# Substitutions in a nanobody directed at EutQ

A tryptophan on a β-strand of the target, ethanolamine utilization protein EutQ, presents its broad indole ring to two loops of a 121-residue nanobody (VHH). All structures here are computed, and each outcome is a prediction of how binding changes, not a measurement.

Target sequence: MTGVTVTKPSYSAAEDRDFGPAKIEHRTAGTALSKLGTYFMVFQEDFYSDPWQLQYEESIFVIKGQLRIREGDKVTVGDPGDLVVLPKGVIVEYGGDIGTEVVLSITPVNWRDEI

Starting nanobody: EVQLVESGGGLVQPGGSLRLSCAASGSITGVLSTAWYRQAPGKGRELVAGIYIGDVLLYADSVKGRFTISRDNAKNTLYLQMNSLRPEDTAVYYCAFQLLSKTSLMGKLYWGQGTLVTVSS

This is the structural model for those sequences.
């Protein structure tokens, strides 16, 4: 492991998702970070993901487009420059305009080891 | 691998009841959530009811008070008790288990083939 490092966009997401409308890239994979995970997402379809119960805390910074997070009947909107925060345990569906780009960070990234 | 088999669908009159079952077999480890979805002709698939970590239950507003989701962990079986059925409940009902995945951020969803429920007078 080394100190400060840079990861570059590859845009060849290794793990495309059954997450519905978006492609996601784990931009901190293979780095020295053990708890913080950072992902980039690009929305490619105009529908909501299936419901997902968060096993971690999450923040989402909106780079461009419009992010929409749905909780039942409630929709929280994120515009460019906004930070949307999701506490552990919430059940949400992810949506956004086609072309919406966000950076998403979670902790702990090793949540599978703790459940 | 995981296999899900739904049963209990059929034709029923308005006001009637049905109980759906979803038997899961195979490598059932790391269950994150279990849920029933439905898809009416010409419409998208929608969540009907789900059981999440911490026994948190979620119901679609259209079925609250009429449908009850439950689970028998010993049999790896998910149930949906549907009472006071209405014509608008007509749909193919799908069972879904969401399991831990080493390769997916959000776990992996497994789906059954569906069971048809028709509510018609």
């Amino acid at each position: 492991m080394t100190g400060v490092t840079v990861t570059k966009p590859s845009y060849s997401a290794a793990e495309d998702r059954d997450f519905g409308p978006a492609k996601i890239e784990h931009r901190t994979a293979g780095t020295a970070l053990s708890k913080l995970g950072t992902y980039f997402m690009v929305f490619q379809e105009d529908f909501y993901s299936d419901p997902w119960q968060l096993q971690y805390e999450e923040s989402i910074f909106v780079i461009k487009g419009q992010l929409r997070i749905r909780e039942g009947d409630k929709v929280t909107v994120g515009d460019p420059g906004d930070l949307v925060v999701l506490p552990k345990g919430v059940i949400v569906e992810y949506g956004g305009d086609i072309g919406t780009e966000v950076v998403l960070s979670i902790t702990p990234v090793n949540w599978r080891d703790e459940i | 691998e995981v296999q899900l088999v739904e049963s209990g669908g059929g034709l029923v009159q308005p006001g009637g009841s049905l109980r759906l079952s979803c038997a899961a077999s195979g490598s059932i480890t790391g269950v994150l959530s279990t849920a029933w979805y439905r898809q009416a002709p010409g419409k998208g698939r929608e969540l009907v009811a789900g059981i999440y970590i911490g026994d948190v239950l979620l119901y679609a507003d259209s079925v609250k008070g009429r449908f009850t989701i439950s689970r028998d962990n010993a049999k790896n079986t998910l149930y949906l008790q549907m009472n006071s059925l209405r014509p608008e409940d007509t749909a193919v009902y799908y069972c879904a288990f969401q399991l831990l995945s080493k390769t997916s951020l959000m776990g992996k969803l497994y789906w059954g083939q569906g069971t048809l429920v028709t509510v018609s007078s």

Numbering is sequential along each chain and follows no antibody scheme. The tryptophan is target Trp52, contacted at the start by binder Leu32 in CDR1 and by Gln98 and Met106 in CDR3. CDR2 lies against target Gln53 and Ile91, while CDR3 also reaches the target's helical Trp111 and Arg112. Each step modifies the current lead, initially the starting nanobody, and is compared with it. Substituted residues always belong to the binder.

## Step 1: Tyr52→Asn + Ser101→Tyr + Met106→Tyr

Tyr52 in CDR2 packs against target Gln53 and Ile91. In CDR3, Ser101 forms a backbone hydrogen bond with target Arg112, and Met106 rests on target Phe19 and Trp52.

The variant is a far poorer predicted binder and is discarded. It has no reliable placement on the target. Losing a ring in CDR2 or crowding CDR3 with new ones could be responsible, but the effects cannot be separated.

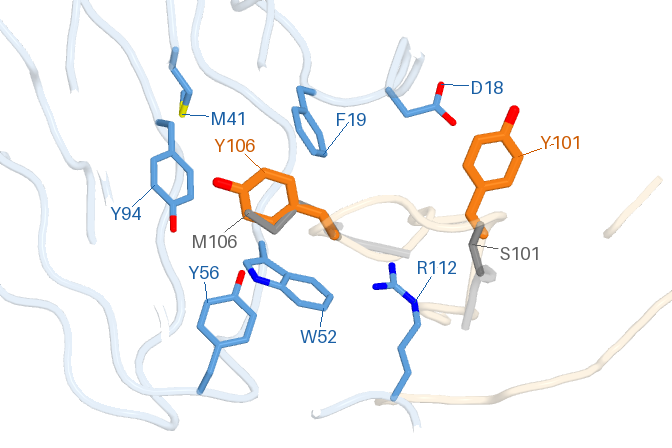
Met106→Tyr and Ser101→Tyr near target Phe19, Trp52, Tyr94 and Arg112, with old side chains gray, new ones orange and target residues blue. Only one of the repeated predictions is pictured each time, with dashes for its possible hydrogen bonds; the text counts only contacts that most of the models share.

## Step 2: Gln98→Arg

Gln98 in CDR3 lies against target Trp52.

This variant is predicted to bind better and becomes the current lead. Arg98 keeps the tryptophan contact and adds a hydrogen bond to the backbone of target Pro51, while binder Leu32 gains contact with target Trp111. Arginine probably suits this spot because it can lie along an aromatic ring and still reach a backbone carbonyl.

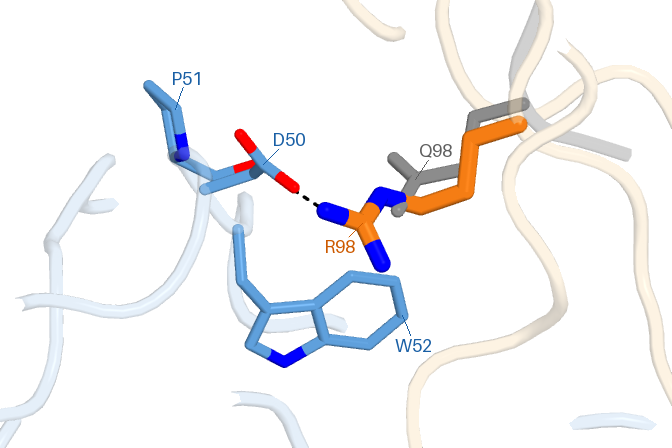
Gln98→Arg beside target Asp50, Pro51 and Trp52.

## Step 3: Tyr52→Val + Ile53→Leu + Leu105→Tyr

In CDR2, Tyr52 contacts target Gln53 and Ile91, and Ile53 makes a backbone hydrogen bond to that same glutamine. Leu105 in CDR3 packs on target Tyr39 and Tyr56, with a backbone hydrogen bond to Arg112.

The combination comes out behind in the prediction and is dropped. Val52 touches target Pro51 and Ile91, Leu53 trades its backbone bond for contact with target Gln55, and Tyr105 leaves target Tyr56 and bonds to the backbone of target Val109 and Asn110. Binder Arg98 also loses its hydrogen bond. The interface appears to shift, with the new contacts failing to repay those lost.

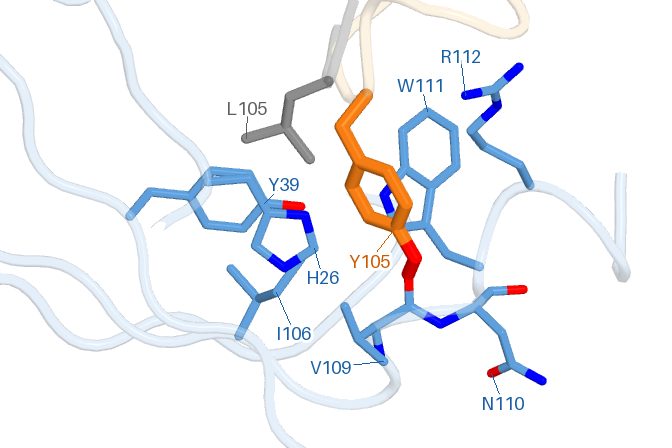
Leu105→Tyr among target Tyr39, Val109, Asn110, Trp111 and Arg112.

## Step 4: Leu32→Ser + Arg98→Met + Leu100→Lys

Leu32 in CDR1 contacts target Trp52 and Trp111. In CDR3, Arg98 engages target Pro51 and Trp52, and Leu100 sits against target Trp111, Arg112 and Ile115.

The predicted effect is strongly negative, so the lead stays. Ser32 only grazes the target, and Met98 keeps the Trp52 contact without the hydrogen bond. Lys100 bonds to the backbone of target Ile115 but no longer packs on Arg112. Reduced nonpolar cover of the tryptophans and a positive charge near the target's arginine are both plausible costs.

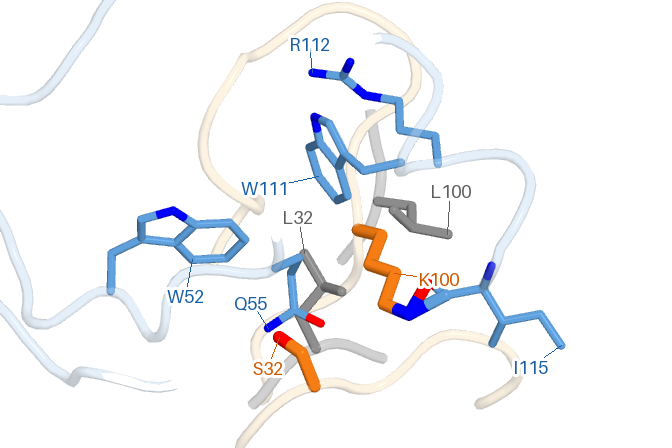
Leu100→Lys and Leu32→Ser with target Trp52, Trp111, Arg112 and Ile115.

## Step 5: Arg98→Tyr + Leu100→Arg + Leu105→Val

These positions are all in CDR3. Arg98 meets target Pro51 and Trp52, Leu100 meets target Trp111, Arg112 and Ile115, and Leu105 lies on target Tyr39 and Tyr56.

The variant is far inferior by the score and is rejected. Its docking is too uncertain for contacts to be assigned. As in step 4, it removes Arg98 and puts a positive charge at position 100, which makes both changes suspects without isolating either.

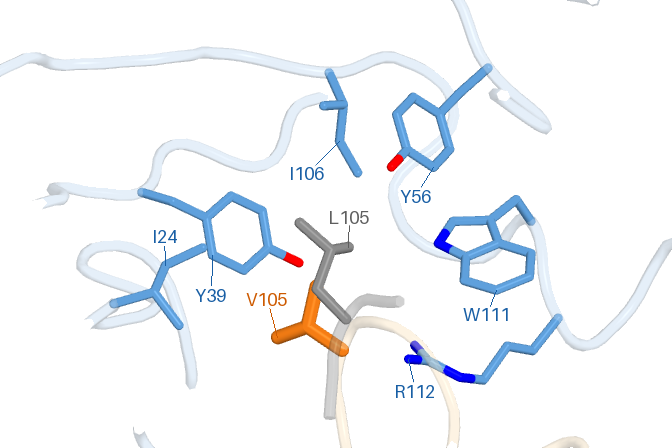
Leu105→Val near target Ile24, Tyr39, Tyr56 and Ile106.

## Step 6: Leu32→Gly + Arg98→Ile

Both original residues contact target Trp52. Leu32 also reaches target Trp111, and Arg98 bonds to the backbone of target Pro51.

The pair is predicted to bind much worse and is not kept. No dependable complex emerges. Glycine has no side chain to pack with and isoleucine's cannot form a hydrogen bond, so the grip around target Trp52 may weaken from both sides.

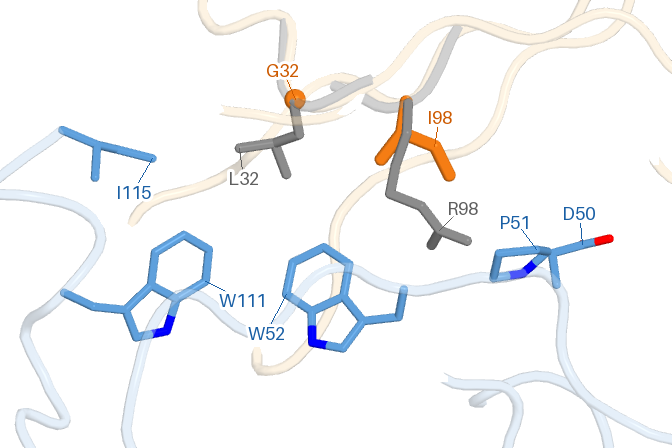
Arg98→Ile and Leu32→Gly, laid onto the earlier design's pose, near target Pro51, Trp52 and Trp111.

## Step 7: Tyr52→Phe + Leu100→Ile

Tyr52 rests on target Gln53 and Ile91, and Leu100 on target Trp111, Arg112 and Ile115.

The variant comes out ahead in the prediction, and both substitutions enter the lead. Phe52 retains its partners and adds target Pro51, Ile100 touches the same residues as the leucine, and binder Leu32 now reaches target Gln55. A ring without a hydroxyl may fit better between the target's proline and isoleucine, although the branching of Ile100 could contribute as well.

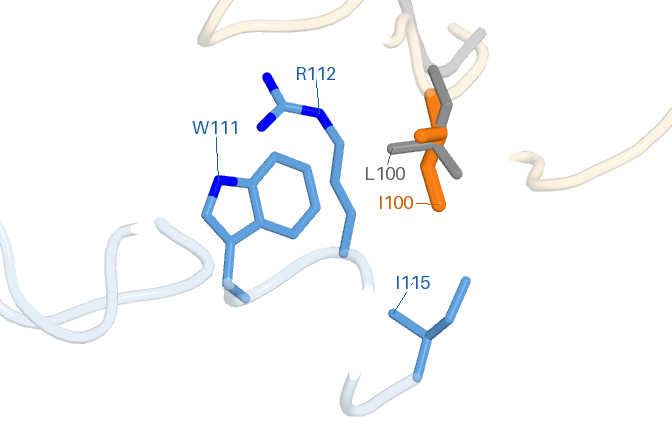
Leu100→Ile against target Trp111, Arg112 and Ile115.

## Step 8: Ile53→Arg + Ser101→Asp + Leu109→Gln

Ile53 and Ser101 make backbone hydrogen bonds to target Gln53 and Arg112, respectively. Leu109 in CDR3 packs against target Asp50.

The result is a better predicted binder and replaces the lead. Both backbone bonds persist. Arg53 adds a hydrogen bond to target Gln55 and contact with Ile115, Gln109 hydrogen-bonds to target Asp50, and binder framework Tyr37 gains contact with target Pro51. An amide is a more natural partner for a carboxylate than leucine is, and Asp101 may benefit from the nearby arginine, though no salt bridge appears. The gain belongs to the group as a whole.

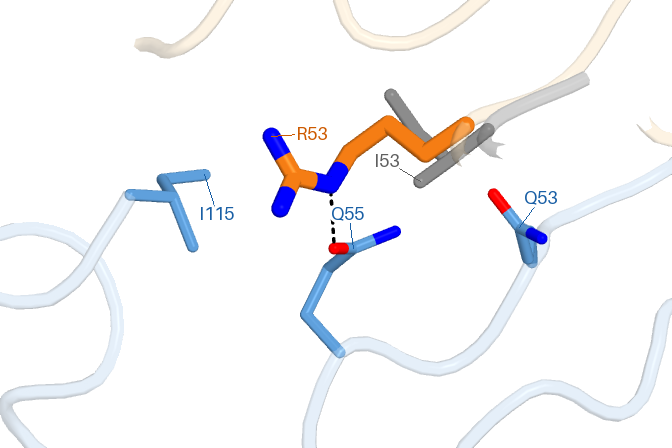
Ile53→Arg with target Gln53, Gln55 and Ile115.

## Step 9: Lys102→Trp

Lys102 in CDR3 makes only marginal contact with target Arg112.

Predicted binding is essentially unchanged, and the lysine stays. Trp102 packs on the arginine, and binder Ser104 gains a hydrogen bond to target Asp16. These additions may be too peripheral to matter.

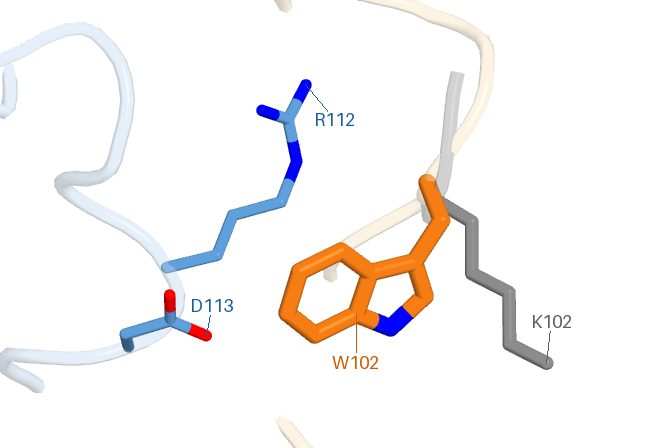
Lys102→Trp beside target Arg112 and Asp113.

## Step 10: Ser104→Asp + Gln109→Tyr

In CDR3, Ser104 forms a backbone hydrogen bond with target Arg112, and Gln109 hydrogen-bonds to target Asp50.

The predicted effect is negative, and neither substitution is retained. Asp104 preserves the backbone bond. Tyr109 merely packs on target Asp50 while making a backbone bond to target Asp18, and target Pro51 exchanges binder Tyr37 for Leu58 as a neighbor. The cost may come from the lost bond to Asp50 or from placing a carboxylate near target Glu15 and Asp16.

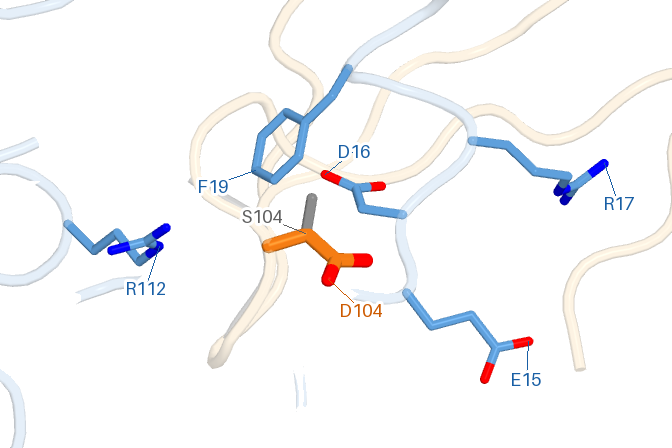
Ser104→Asp near target Glu15, Asp16, Arg17 and Arg112.

## Step 11: Lys102→Asp

This substitution reverses the charge of a residue that only brushes target Arg112.

The variant is level with the lead in the prediction and is not adopted. Asp102 remains at the fringe of the arginine. Since lysine, tryptophan and aspartate fare alike, this side chain probably contributes little.

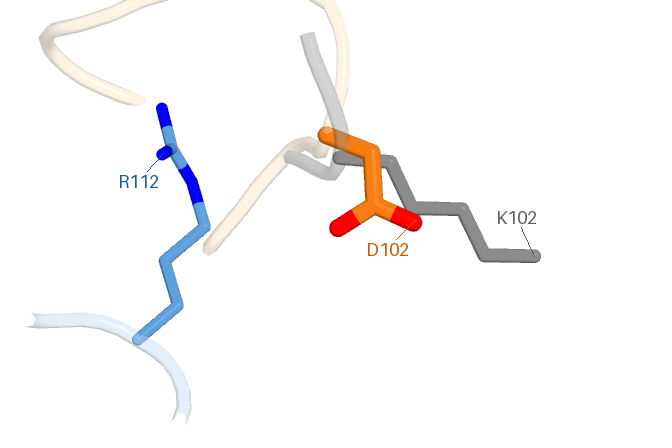
Lys102→Asp near target Arg112.

## Step 12: Leu32→Met + Thr103→Gly + Gly107→Asp

Leu32 packs on target Trp52, Gln55 and Trp111. In CDR3, Thr103 lightly touches target Arg17 and Arg112, and Gly107 skims target Trp52.

The variant falls far behind in the prediction and is set aside. Its position on the target is unresolved, so contacts offer no explanation. Methionine may fit less well than leucine, or moving a glycine and adding a charge beside target Trp52 may disturb CDR3.

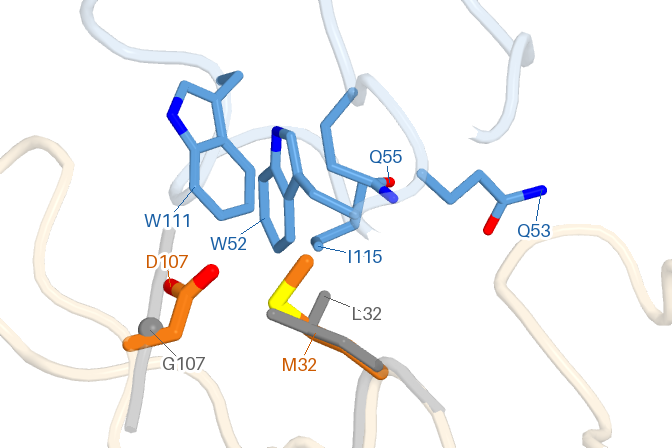
Leu32→Met and Gly107→Asp, laid onto the earlier design's pose, near target Trp52, Gln55 and Trp111.

## Step 13: Leu105→Gln

Leu105 lies against the rings of target Tyr39 and Tyr56.

Glutamine is inferior by the score, so leucine remains. Gln105 hydrogen-bonds to both tyrosines and makes a backbone bond to target Arg112. However, binder Tyr37 and Arg98 lose their interactions with target Pro51, and binder Ile100 parts from target Trp111. This aromatic patch seems to prefer a nonpolar occupant, with the new bonds coming at the expense of fit elsewhere.

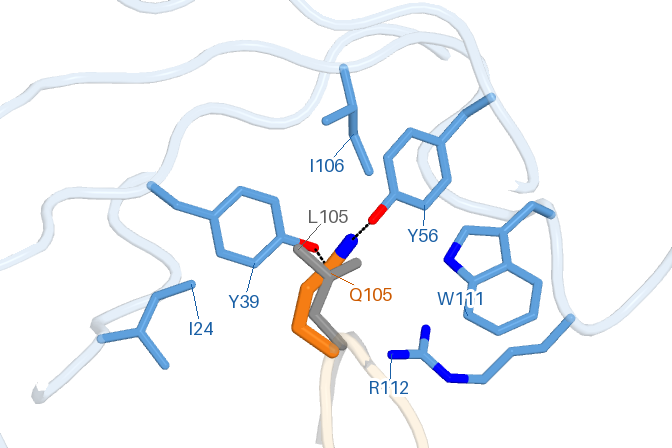
Leu105→Gln among target Ile24, Tyr39, Tyr56 and Arg112.

## Step 14: Leu32→Val

Leu32 spans target Trp52, Gln55 and Trp111.

The variant is a poorer predicted binder and is not carried forward. Val32 contacts only Trp52, and a salt bridge between binder framework Arg45 and target Asp50 disappears. Valine is probably too short to bridge the tryptophans, which also fits the outcomes with serine and glycine. Length alone would not explain the methionine variant, which carries other changes.

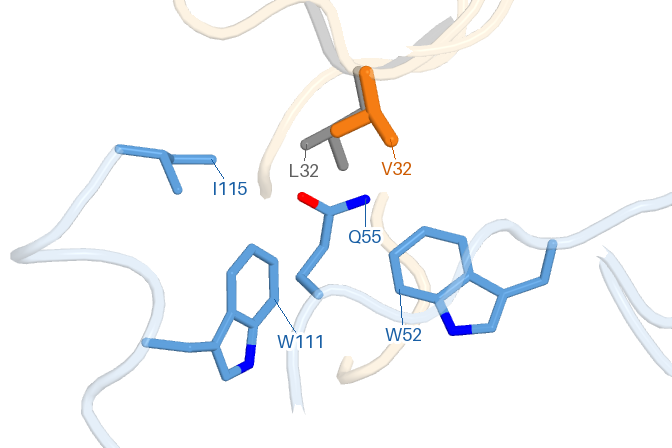
Leu32→Val with target Trp52, Gln55, Trp111 and Ile115.

## Step 15: Thr103→Lys

Thr103 sits at the edge of target Arg17 and Arg112.

The predicted effect is neutral, leaving the lead as it is. Lys103 makes only glancing contact with target Ala14 and Arg112, suggesting that the side chain lies largely in solvent.

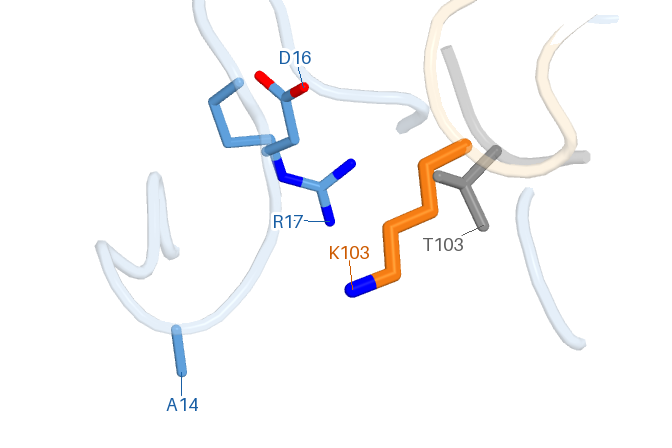
Thr103→Lys near target Ala14, Asp16 and Arg17.

## Step 16: Arg53→Gln + Leu105→Tyr

Arg53 makes a backbone hydrogen bond to target Gln53, bonds to target Gln55 and packs on Ile115. Leu105 contacts target Tyr39 and Tyr56.

The pair is predicted to bind worse and is discarded. The binder's new glutamine keeps only the backbone bond. Tyr105 packs on target Phe19, Ile24 and Tyr39 but leaves Tyr56, as it does in step 3. Binder Arg45 loses its salt bridge, and binder Ile100 loses target Trp111. Shorter reach at position 53 and excess bulk at 105 may both contribute.

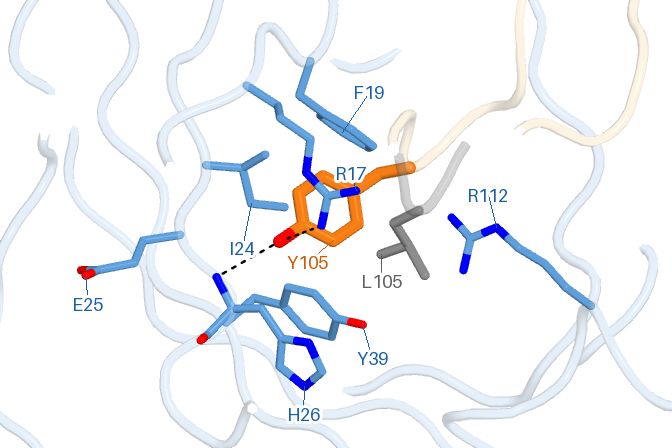
Leu105→Tyr among target Phe19, Ile24, Tyr39 and Arg112.

## Final design

The best design is the lead from step 8, carrying Tyr52→Phe + Ile53→Arg + Gln98→Arg + Leu100→Ile + Ser101→Asp + Leu109→Gln. It is predicted to bind far better than the starting nanobody, and its interface is modelled with confidence.

Final nanobody: EVQLVESGGGLVQPGGSLRLSCAASGSITGVLSTAWYRQAPGKGRELVAGIFRGDVLLYADSVKGRFTISRDNAKNTLYLQMNSLRPEDTAVYYCAFRLIDKTSLMGKQYWGQGTLVTVSS

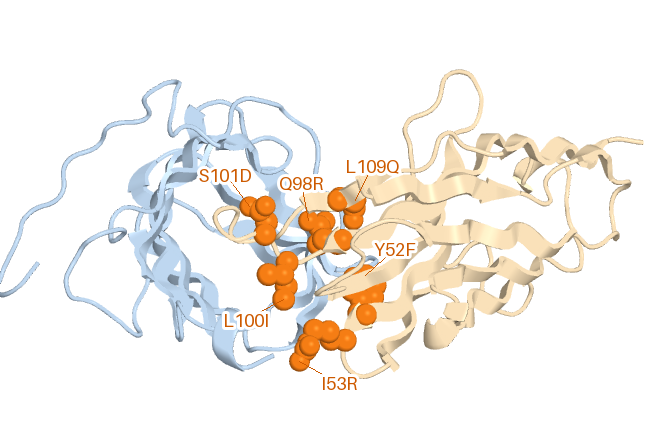
The whole final complex, with the target pale blue, the binder pale orange and side chains that differ from the start shown as orange spheres.

## What the target wants from a binder

The predictions favor nonpolar side chains of well-matched size against the target's aromatic residues. Binder Leu32 bridges target Trp52 and Trp111, and Leu105 lies on target Tyr39 and Tyr56. Binder Ile100 covers target Trp111, Arg112 and Ile115, while Met106 meets target Phe19, Trp52 and Tyr94. In CDR2, Phe52 rests on target Pro51, Gln53 and Ile91.

Around this core, the predictions favor polar groups that reach a partner without disturbing the packing. The clearest case is binder Arg98, which lies on target Trp52 and bonds to the Pro51 backbone. Binder Arg53, facing target Gln55, and Gln109, facing target Asp50, have support only in combination. Backbone bonds from binder positions 101 and 104 hold target Arg112, and framework Tyr37, Arg45 and Leu47 border target Asp50 and Pro51.

Single substitutions argue against shortening binder position 32 or making position 105 polar. Combined substitutions also caution against replacing Arg98, removing the ring at 52, or placing a positive charge at 100 or a tyrosine at 105. Binder positions 102 and 103 tolerate the substitutions tested there alone but offer no predicted gain.